The binder covers a patch of a putative acetyltransferase from Vibrio where a glutamate-rich helix runs into a loop, flanked by strands and further loops. It is a helical minibinder of 77 residues. Nothing here is measured: all structures and effects on binding come from a model.

Target sequence: MDTVITTLNDSDKDNVFDLLTDPGVMRFLGPRRALTLAEAEEWFESAQFEKDRFPFRCAKSGELVGFCGMKIIEGKRDFGYFIRKKFWGKGLAKQMCQLALSQLSRRYDLSTFHIFIAENNIASQKVAQSLGWVKQKPYQNDHESGHLYQIVQE

Starting binder: MSSREMLKKFRRLYNSLPREAREEVKELLREAASSEDDSELVREMAEVIKRNFPPEEAEEFMELVREFIRYVKSRSI

Computed backbone of the complex, before any changes:
């Protein structure tokens, strides 16, 4: 299954709600809880103004898959992704990271990205390993403990 | 003012811009939301907005622009 970077439009609203109101998707993201519909609507209204985080579509169906990219959070270049549950287990996280980082490498030194993966987030650890990211020091954020990972350029 | 009220007012004024001005403001907002120092970008947006609104409404919209930028930057997701 292939995914592509796209632009967000109004017809994607329900799929953005599906993504952000799913507690499984949000378990390791943001507030570590599902957003309310009101919160998801506010997120949707502002998402088009996030220059370094990209929406992704299923290449075949045109359906919104999720988001991947970078956002400045507390002064750090926080890199991450979130994928609608129906698209899990299809290798899309790796593809999305590769495509997003290809775009971002034009403007940023990727080794500066802050990538935190919680200790019990096994799926994201496997994605990081498949991408060749190097597990770094232990790290504790406001929600849980885990490790930082560093993108290694050739 | 709540984030919901701010976003509604912002959206109303933003969507009332002529298409070319709206696209210019959109690109400036995208840059400003991604920048630690947005002061020059905010001034540039003020010039676009002043050309398209009476002075009192332009000032209101610029307050909403600053609040919107802070809102986008403050989110953890």

Each trial swaps binder residues in the incumbent, the best design so far, and is compared with it.

## Trial 1: Positions 3 and 14

What do Ser3Tyr and Tyr14Arg, both in helix 1, do to binding?

Prediction: A loss. Position 3 trades its hydrogen bond to target Glu42 for packing, while Arg14 only grazes target Phe49, which tyrosine lay against. Poorer cover of that ring may contribute. Neither swap is kept.

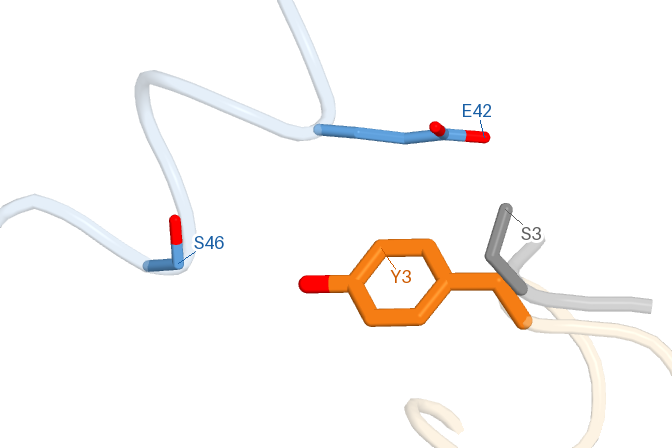
Ser3Tyr near target Glu42 and Ser46, with the old side chain gray, the new one orange and target residues blue. Throughout, dashed lines are the polar contacts of just the one model drawn; the text counts only contacts that most of the models share.

## Trial 2: Positions 7 and 72

How does the binder fare with Leu7Ile in helix 1 and Val72Ile in helix 4?

Prediction: Computed binding goes up. Ile7 retains the contact with target Glu42 and adds Glu45. The binder's Ile72 keeps its backbone hydrogen bond to target Lys71, and its extra carbon plausibly explains new packing against target Ser46 and Glu50. Either swap could be responsible, and both enter the incumbent.

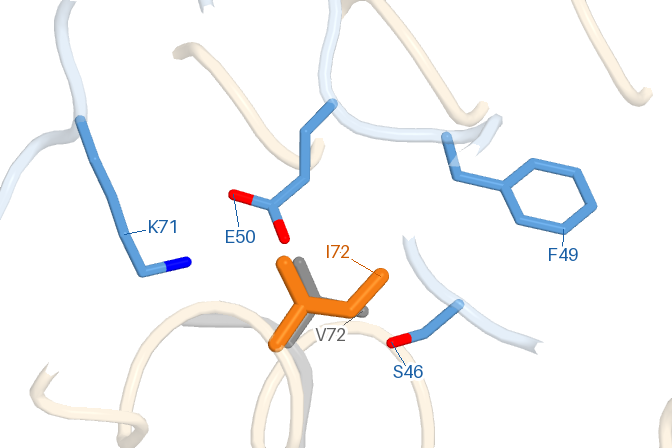
Val72Ile among target Ser46, Phe49, Glu50 and Lys71.

## Trial 3: Positions 29 and 77

What follows from Leu29Ile in helix 2 and Ile77Val at the C-terminus?

Prediction: Binding is about unchanged. Ile29 meets target Phe49 as leucine did. Val77 exchanges packing on target Trp43 for Met26 and Phe82, and loses a backbone hydrogen bond to target Arg53. Both sites stay hydrophobic, and the incumbent stands.

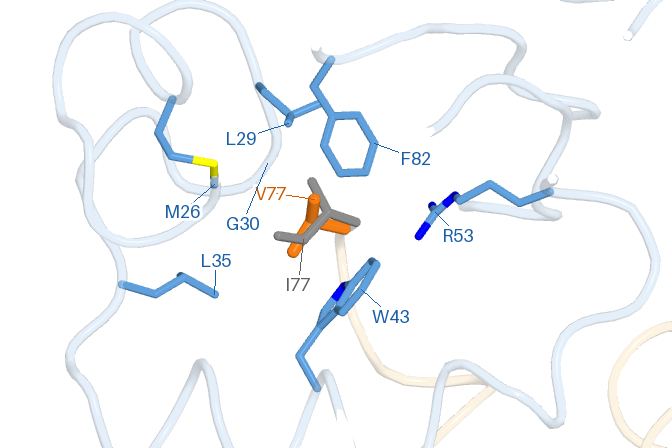
Ile77Val with target Met26, Leu29, Trp43, Arg53 and Phe82.

## Trial 4: Positions 34 and 76

What happens with Ser34Ala in helix 2 and Ser76Asp in the tail?

Prediction: The design ranks about level. Alanine settles against target Lys51, which serine only brushed, and Asp76 retains the contact with target Gly30. Neither swap is adopted.

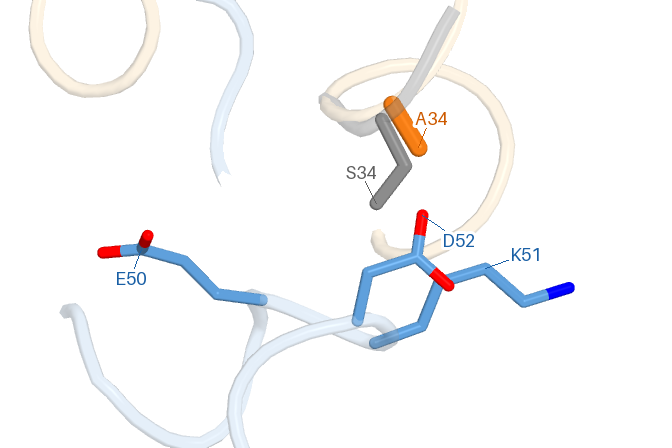
Ser34Ala beside target Glu50, Lys51 and Asp52.

## Trial 5: Positions 34 and 50

And if Ser34Ala is paired with Lys50Arg in helix 3?

Prediction: Again, no real change. Ala34 rests on target Lys51, and neither side chain at binder position 50 holds a target contact. The binder's Glu31 loses its salt bridge to target Arg107 without evident cost. The incumbent remains.

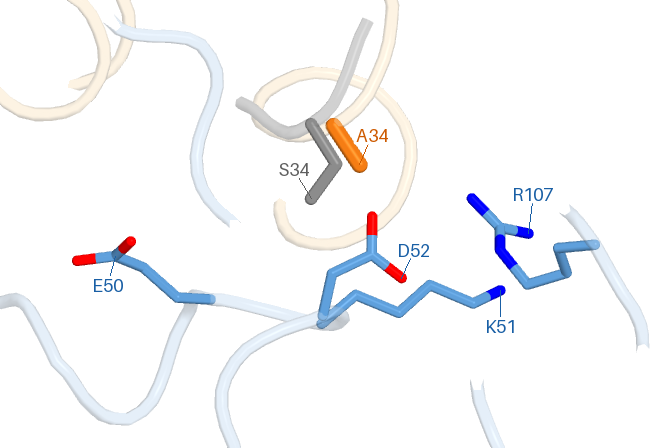
Ser34Ala with target Glu50, Lys51, Asp52 and Arg107.

## Trial 6: Positions 10 and 36

How do Phe10Ile in helix 1 and Glu36Arg in the loop after helix 2 play out?

Prediction: The variant is predicted to bind worse. Position 10 lets go of target Phe49, as do the binder's Tyr14 and Lys26. Arg36 hydrogen-bonds to the backbone of target Gly75, which glutamate hardly reached, but brings positive charge near target Arg77. Lost packing or repulsion could be to blame, and both swaps are dropped.

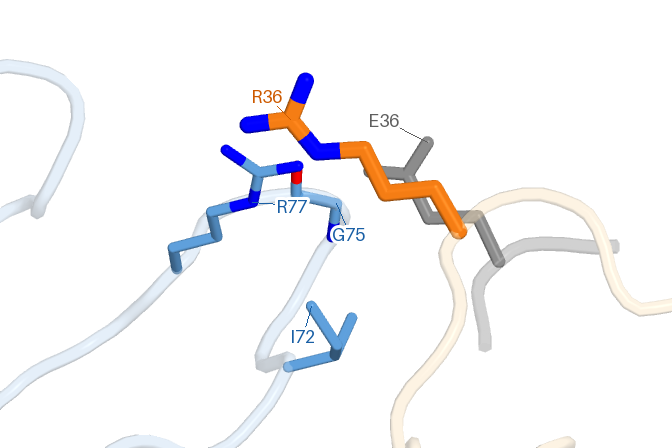
Glu36Arg near target Ile72, Gly75 and Arg77.

## Trial 7: Positions 26 and 30

What comes of Lys26Ile and Arg30Val, both in helix 2?

Prediction: A large loss. Both new side chains still touch target Phe49, but valine cannot make arginine's hydrogen bond to the backbone of target Gln48. Beta-branched residues also suit helices less well, which may add to the cost. The pair is discarded.

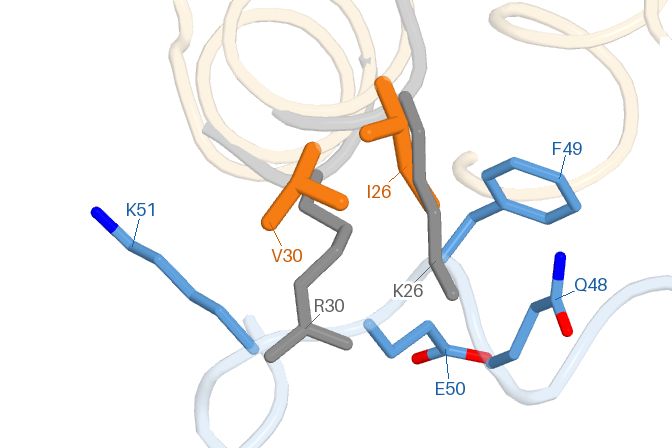
Arg30Val and Lys26Ile facing target Gln48, Phe49, Glu50 and Lys51.

## Trial 8: Positions 33 and 71

Where do Ala33Phe in helix 2 and Tyr71Asp in helix 4 leave the design?

Prediction: It ranks far worse. Phe33 presses on target Phe49, which alanine scarcely met. Asp71 gives up tyrosine's hydrogen bond to target Glu42, and the binder's Ser3 loses the same partner. Crowding by the new ring, or negative charge near an acidic helix, might explain it. Neither swap survives.

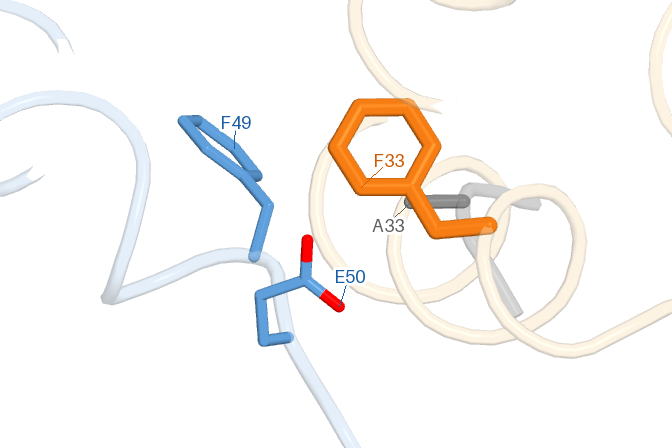
Ala33Phe next to target Phe49 and Glu50.

## Trial 9: Positions 26 and 31

What is the effect of Lys26Val and Glu31Tyr in helix 2?

Prediction: Computed binding goes down. Val26 stays on target Phe49, though the binder's Tyr14 comes off it. Tyr31 still lies against target Lys51 but, being neutral, forfeits the salt bridges to it and to target Arg107. Either swap may matter, and the incumbent holds.

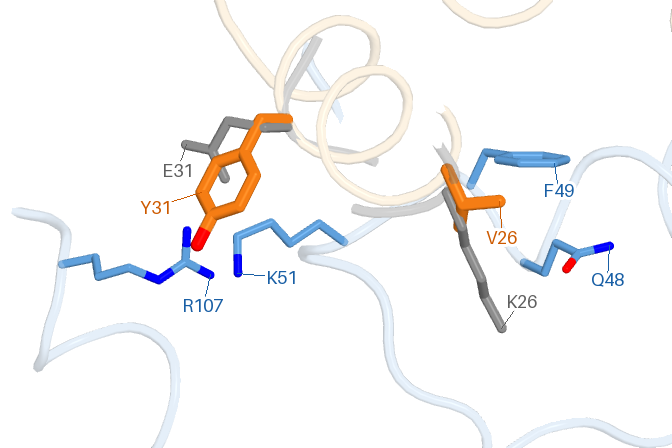
Glu31Tyr and Lys26Val with target Gln48, Phe49, Lys51 and Arg107.

## Trial 10: Positions 36 and 71

What about Glu36Tyr in the loop with Tyr71Asn in helix 4?

Prediction: Binding stays much the same. Tyr36 makes fuller contact with target Ile72 and Gly75, while Asn71 loses the hydrogen bond to target Glu42. The effects may cancel, or that bond may be dispensable, so its loss alone is a doubtful explanation for trial 8. Nothing is carried forward.

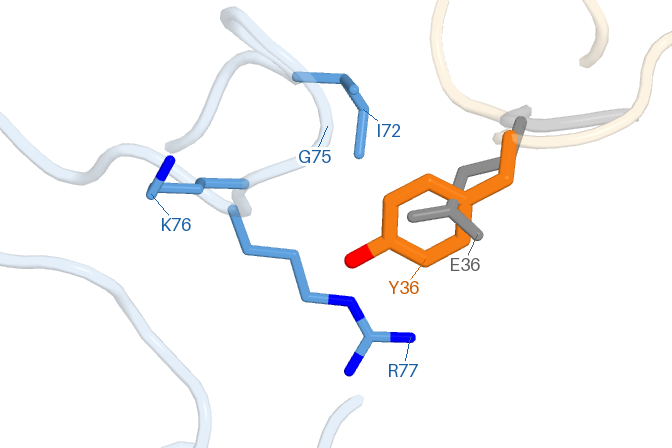
Glu36Tyr near target Ile72, Gly75, Lys76 and Arg77.

## Trial 11: Positions 3 and 36

How does the design respond to Ser3Ile in helix 1 and Glu36Asp in the loop?

Prediction: No clear gain or loss. Ile3 replaces the hydrogen bond to target Glu42 with packing, and Asp36 remains peripheral. Serine's bond thus seems optional, hinting that trial 1 suffered from Arg14 or from tyrosine's bulk at position 3. The incumbent is retained.

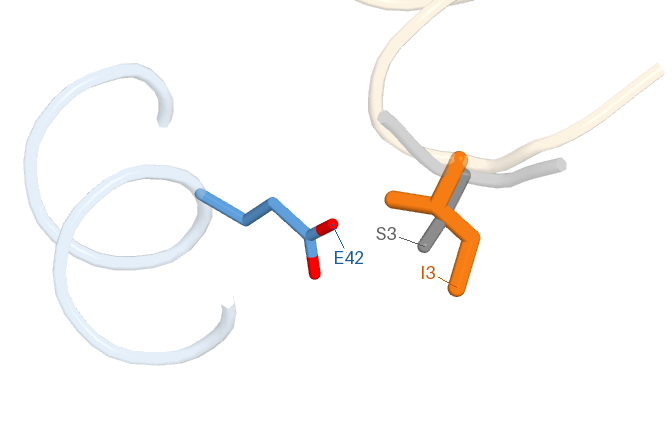
Ser3Ile beside target Glu42.

## Trial 12: Positions 26 and 29

What do Lys26Arg and Leu29Phe bring to helix 2?

Prediction: The ranking barely moves. Arg26 sits more loosely by target Phe49 than lysine did, while Phe29 preserves leucine's contact with that ring. Position 29 appears to accept varied hydrophobic shapes. Neither swap is taken up.

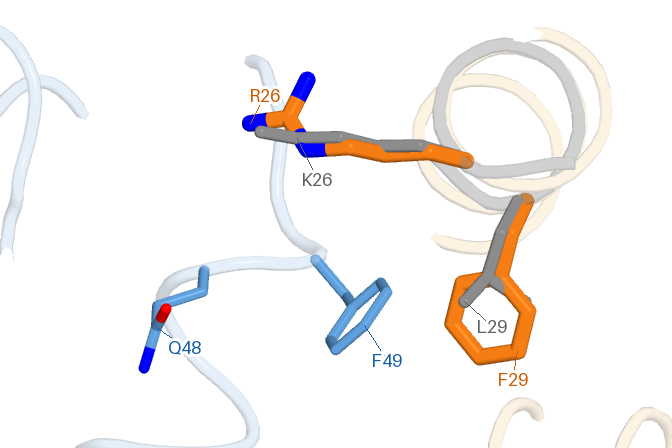
Lys26Arg and Leu29Phe by target Gln48 and Phe49.

## Trial 13: Positions 11 and 68

What results from Arg11Leu in helix 1 and Phe68Leu in helix 4?

Prediction: The design is predicted to bind better. Position 11 surrenders its salt bridge to target Glu45 and instead packs against Glu45 and Phe49. Leu68 keeps target Phe49 but releases Ser46, and the binder's Arg30 gains a hydrogen bond to the backbone of target Glu50. A snugger hydrophobic pocket for the ring may outweigh an exposed ion pair, though neither swap is tested alone. This becomes the incumbent.

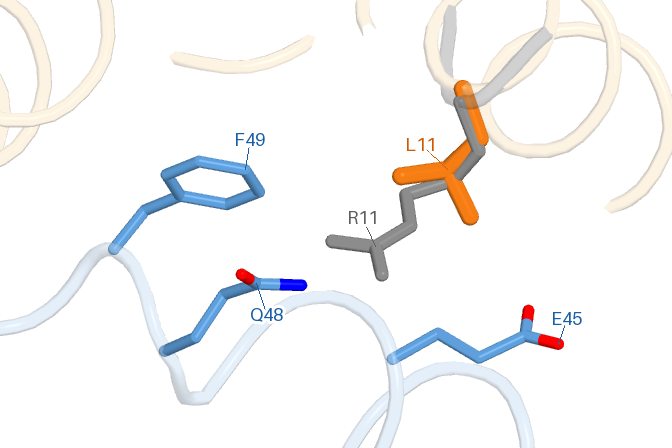
Arg11Leu with target Glu45, Gln48 and Phe49.

## Trial 14: Positions 26 and 73

How do Lys26Thr in helix 2 and Lys73Asp in helix 4 affect binding?

Prediction: It is reduced. The shorter Thr26 keeps target Phe49 but no longer reaches Gln48, while position 73 only skims target Lys71 and Ile72 with either side chain. Lost reach is a plausible cause, but the charge reversal could also count. Both swaps are set aside.

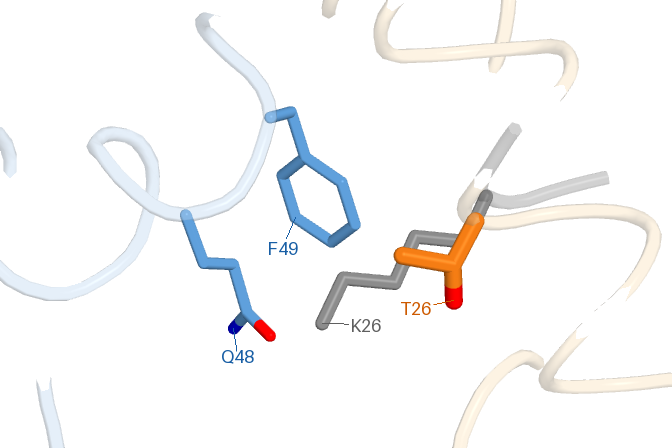
Lys26Thr near target Gln48 and Phe49.

## Trial 15: Positions 35 and 76

What happens when Ser35Asp, in the loop after helix 2, joins Ser76Asp?

Prediction: Computed binding holds steady. Position 35 has no lasting target contact before or after, and position 76 stays against target Gly30. The added charges find no salt-bridge partner and are not kept.

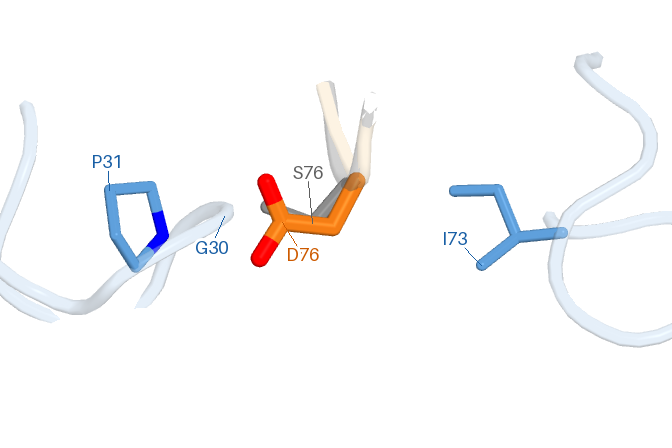
Ser76Asp near target Gly30, Pro31 and Ile73.

## Trial 16: Positions 27 and 77

How does Glu27Asp in helix 2 fare alongside Ile77Val?

Prediction: About even with the incumbent, which stays. Neither acid at position 27 engages the target. Val77 keeps the backbone hydrogen bonds to target Trp43 and Arg53, and extends its packing from target Met26 to Leu29 and Phe82 without a predicted gain.

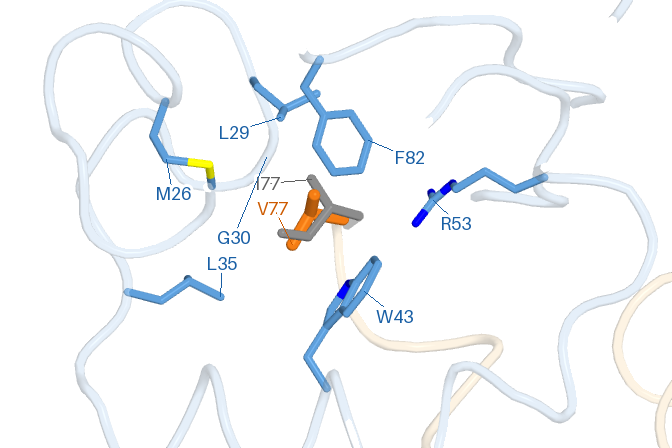
Ile77Val among target Met26, Leu29, Trp43, Arg53 and Phe82.

## Trial 17: Positions 31 and 76

What does Glu31Asp in helix 2 do together with Ser76Asp?

Prediction: Binding is essentially unchanged. The shorter Asp31 keeps the salt bridge to target Lys51 but loses the one to Arg107, which again looks expendable. Asp76 still rests on target Gly30. Neither swap is adopted.

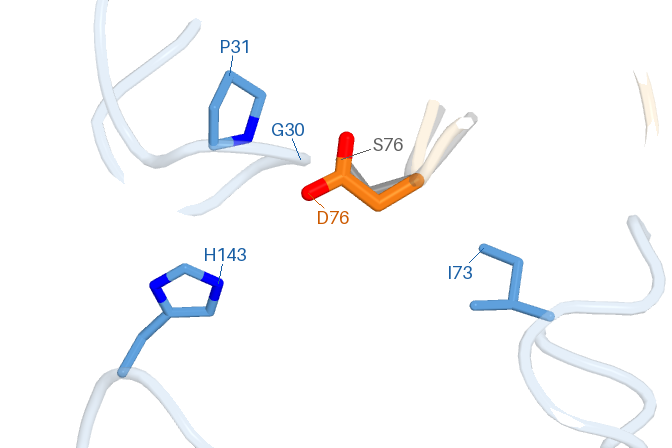
Ser76Asp with target Gly30, Pro31, Ile73 and His143.

## What the predictions favor

The best design is that of trial 13, carrying Leu7Ile, Arg11Leu, Phe68Leu and Val72Ile. It ranks better than the start, and its modelled interface is confident.

Final binder: MSSREMIKKFLRLYNSLPREAREEVKELLREAASSEDDSELVREMAEVIKRNFPPEEAEEFMELVRELIRYIKSRSI

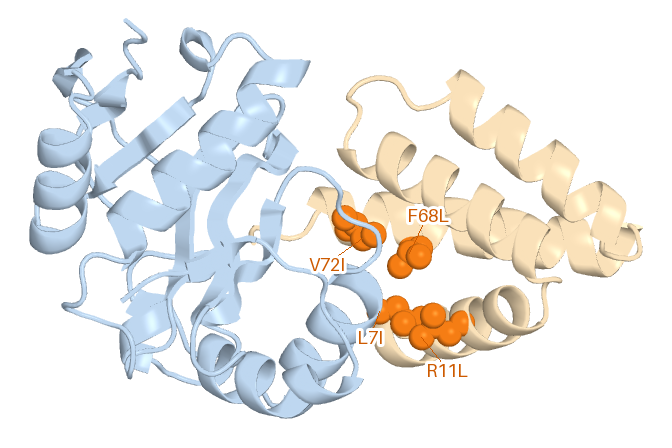
The final complex, with the target pale blue, the binder pale orange and side chains that differ from the start as orange spheres.

The predictions favor enclosing target Phe49 with the binder's hydrophobic Phe10, Leu11, Tyr14, Leu29 and Leu68, backed by the long side chains of Lys26 and Arg30. Isoleucines at binder positions 7 and 72 suit the neighboring target helix, despite its acidity.

At the rim, they favor keeping binder Arg30 for hydrogen bonds to the target backbone and an acid at binder position 31 facing target Lys51. In the tail, the binder's Arg75 pairs with target Glu50 but is never varied, and isoleucine or valine serves at position 77. Binder positions 27, 34, 35, 50 and 76 tolerate the swaps tried.

Avoid uncovering target Phe49 or placing beta-branched residues at binder position 26, where every such variant ranks worse. Arg36 and the combination of Phe33 with Asp71 are also suspect. Because all swaps come in pairs, these preferences for single positions remain inferences.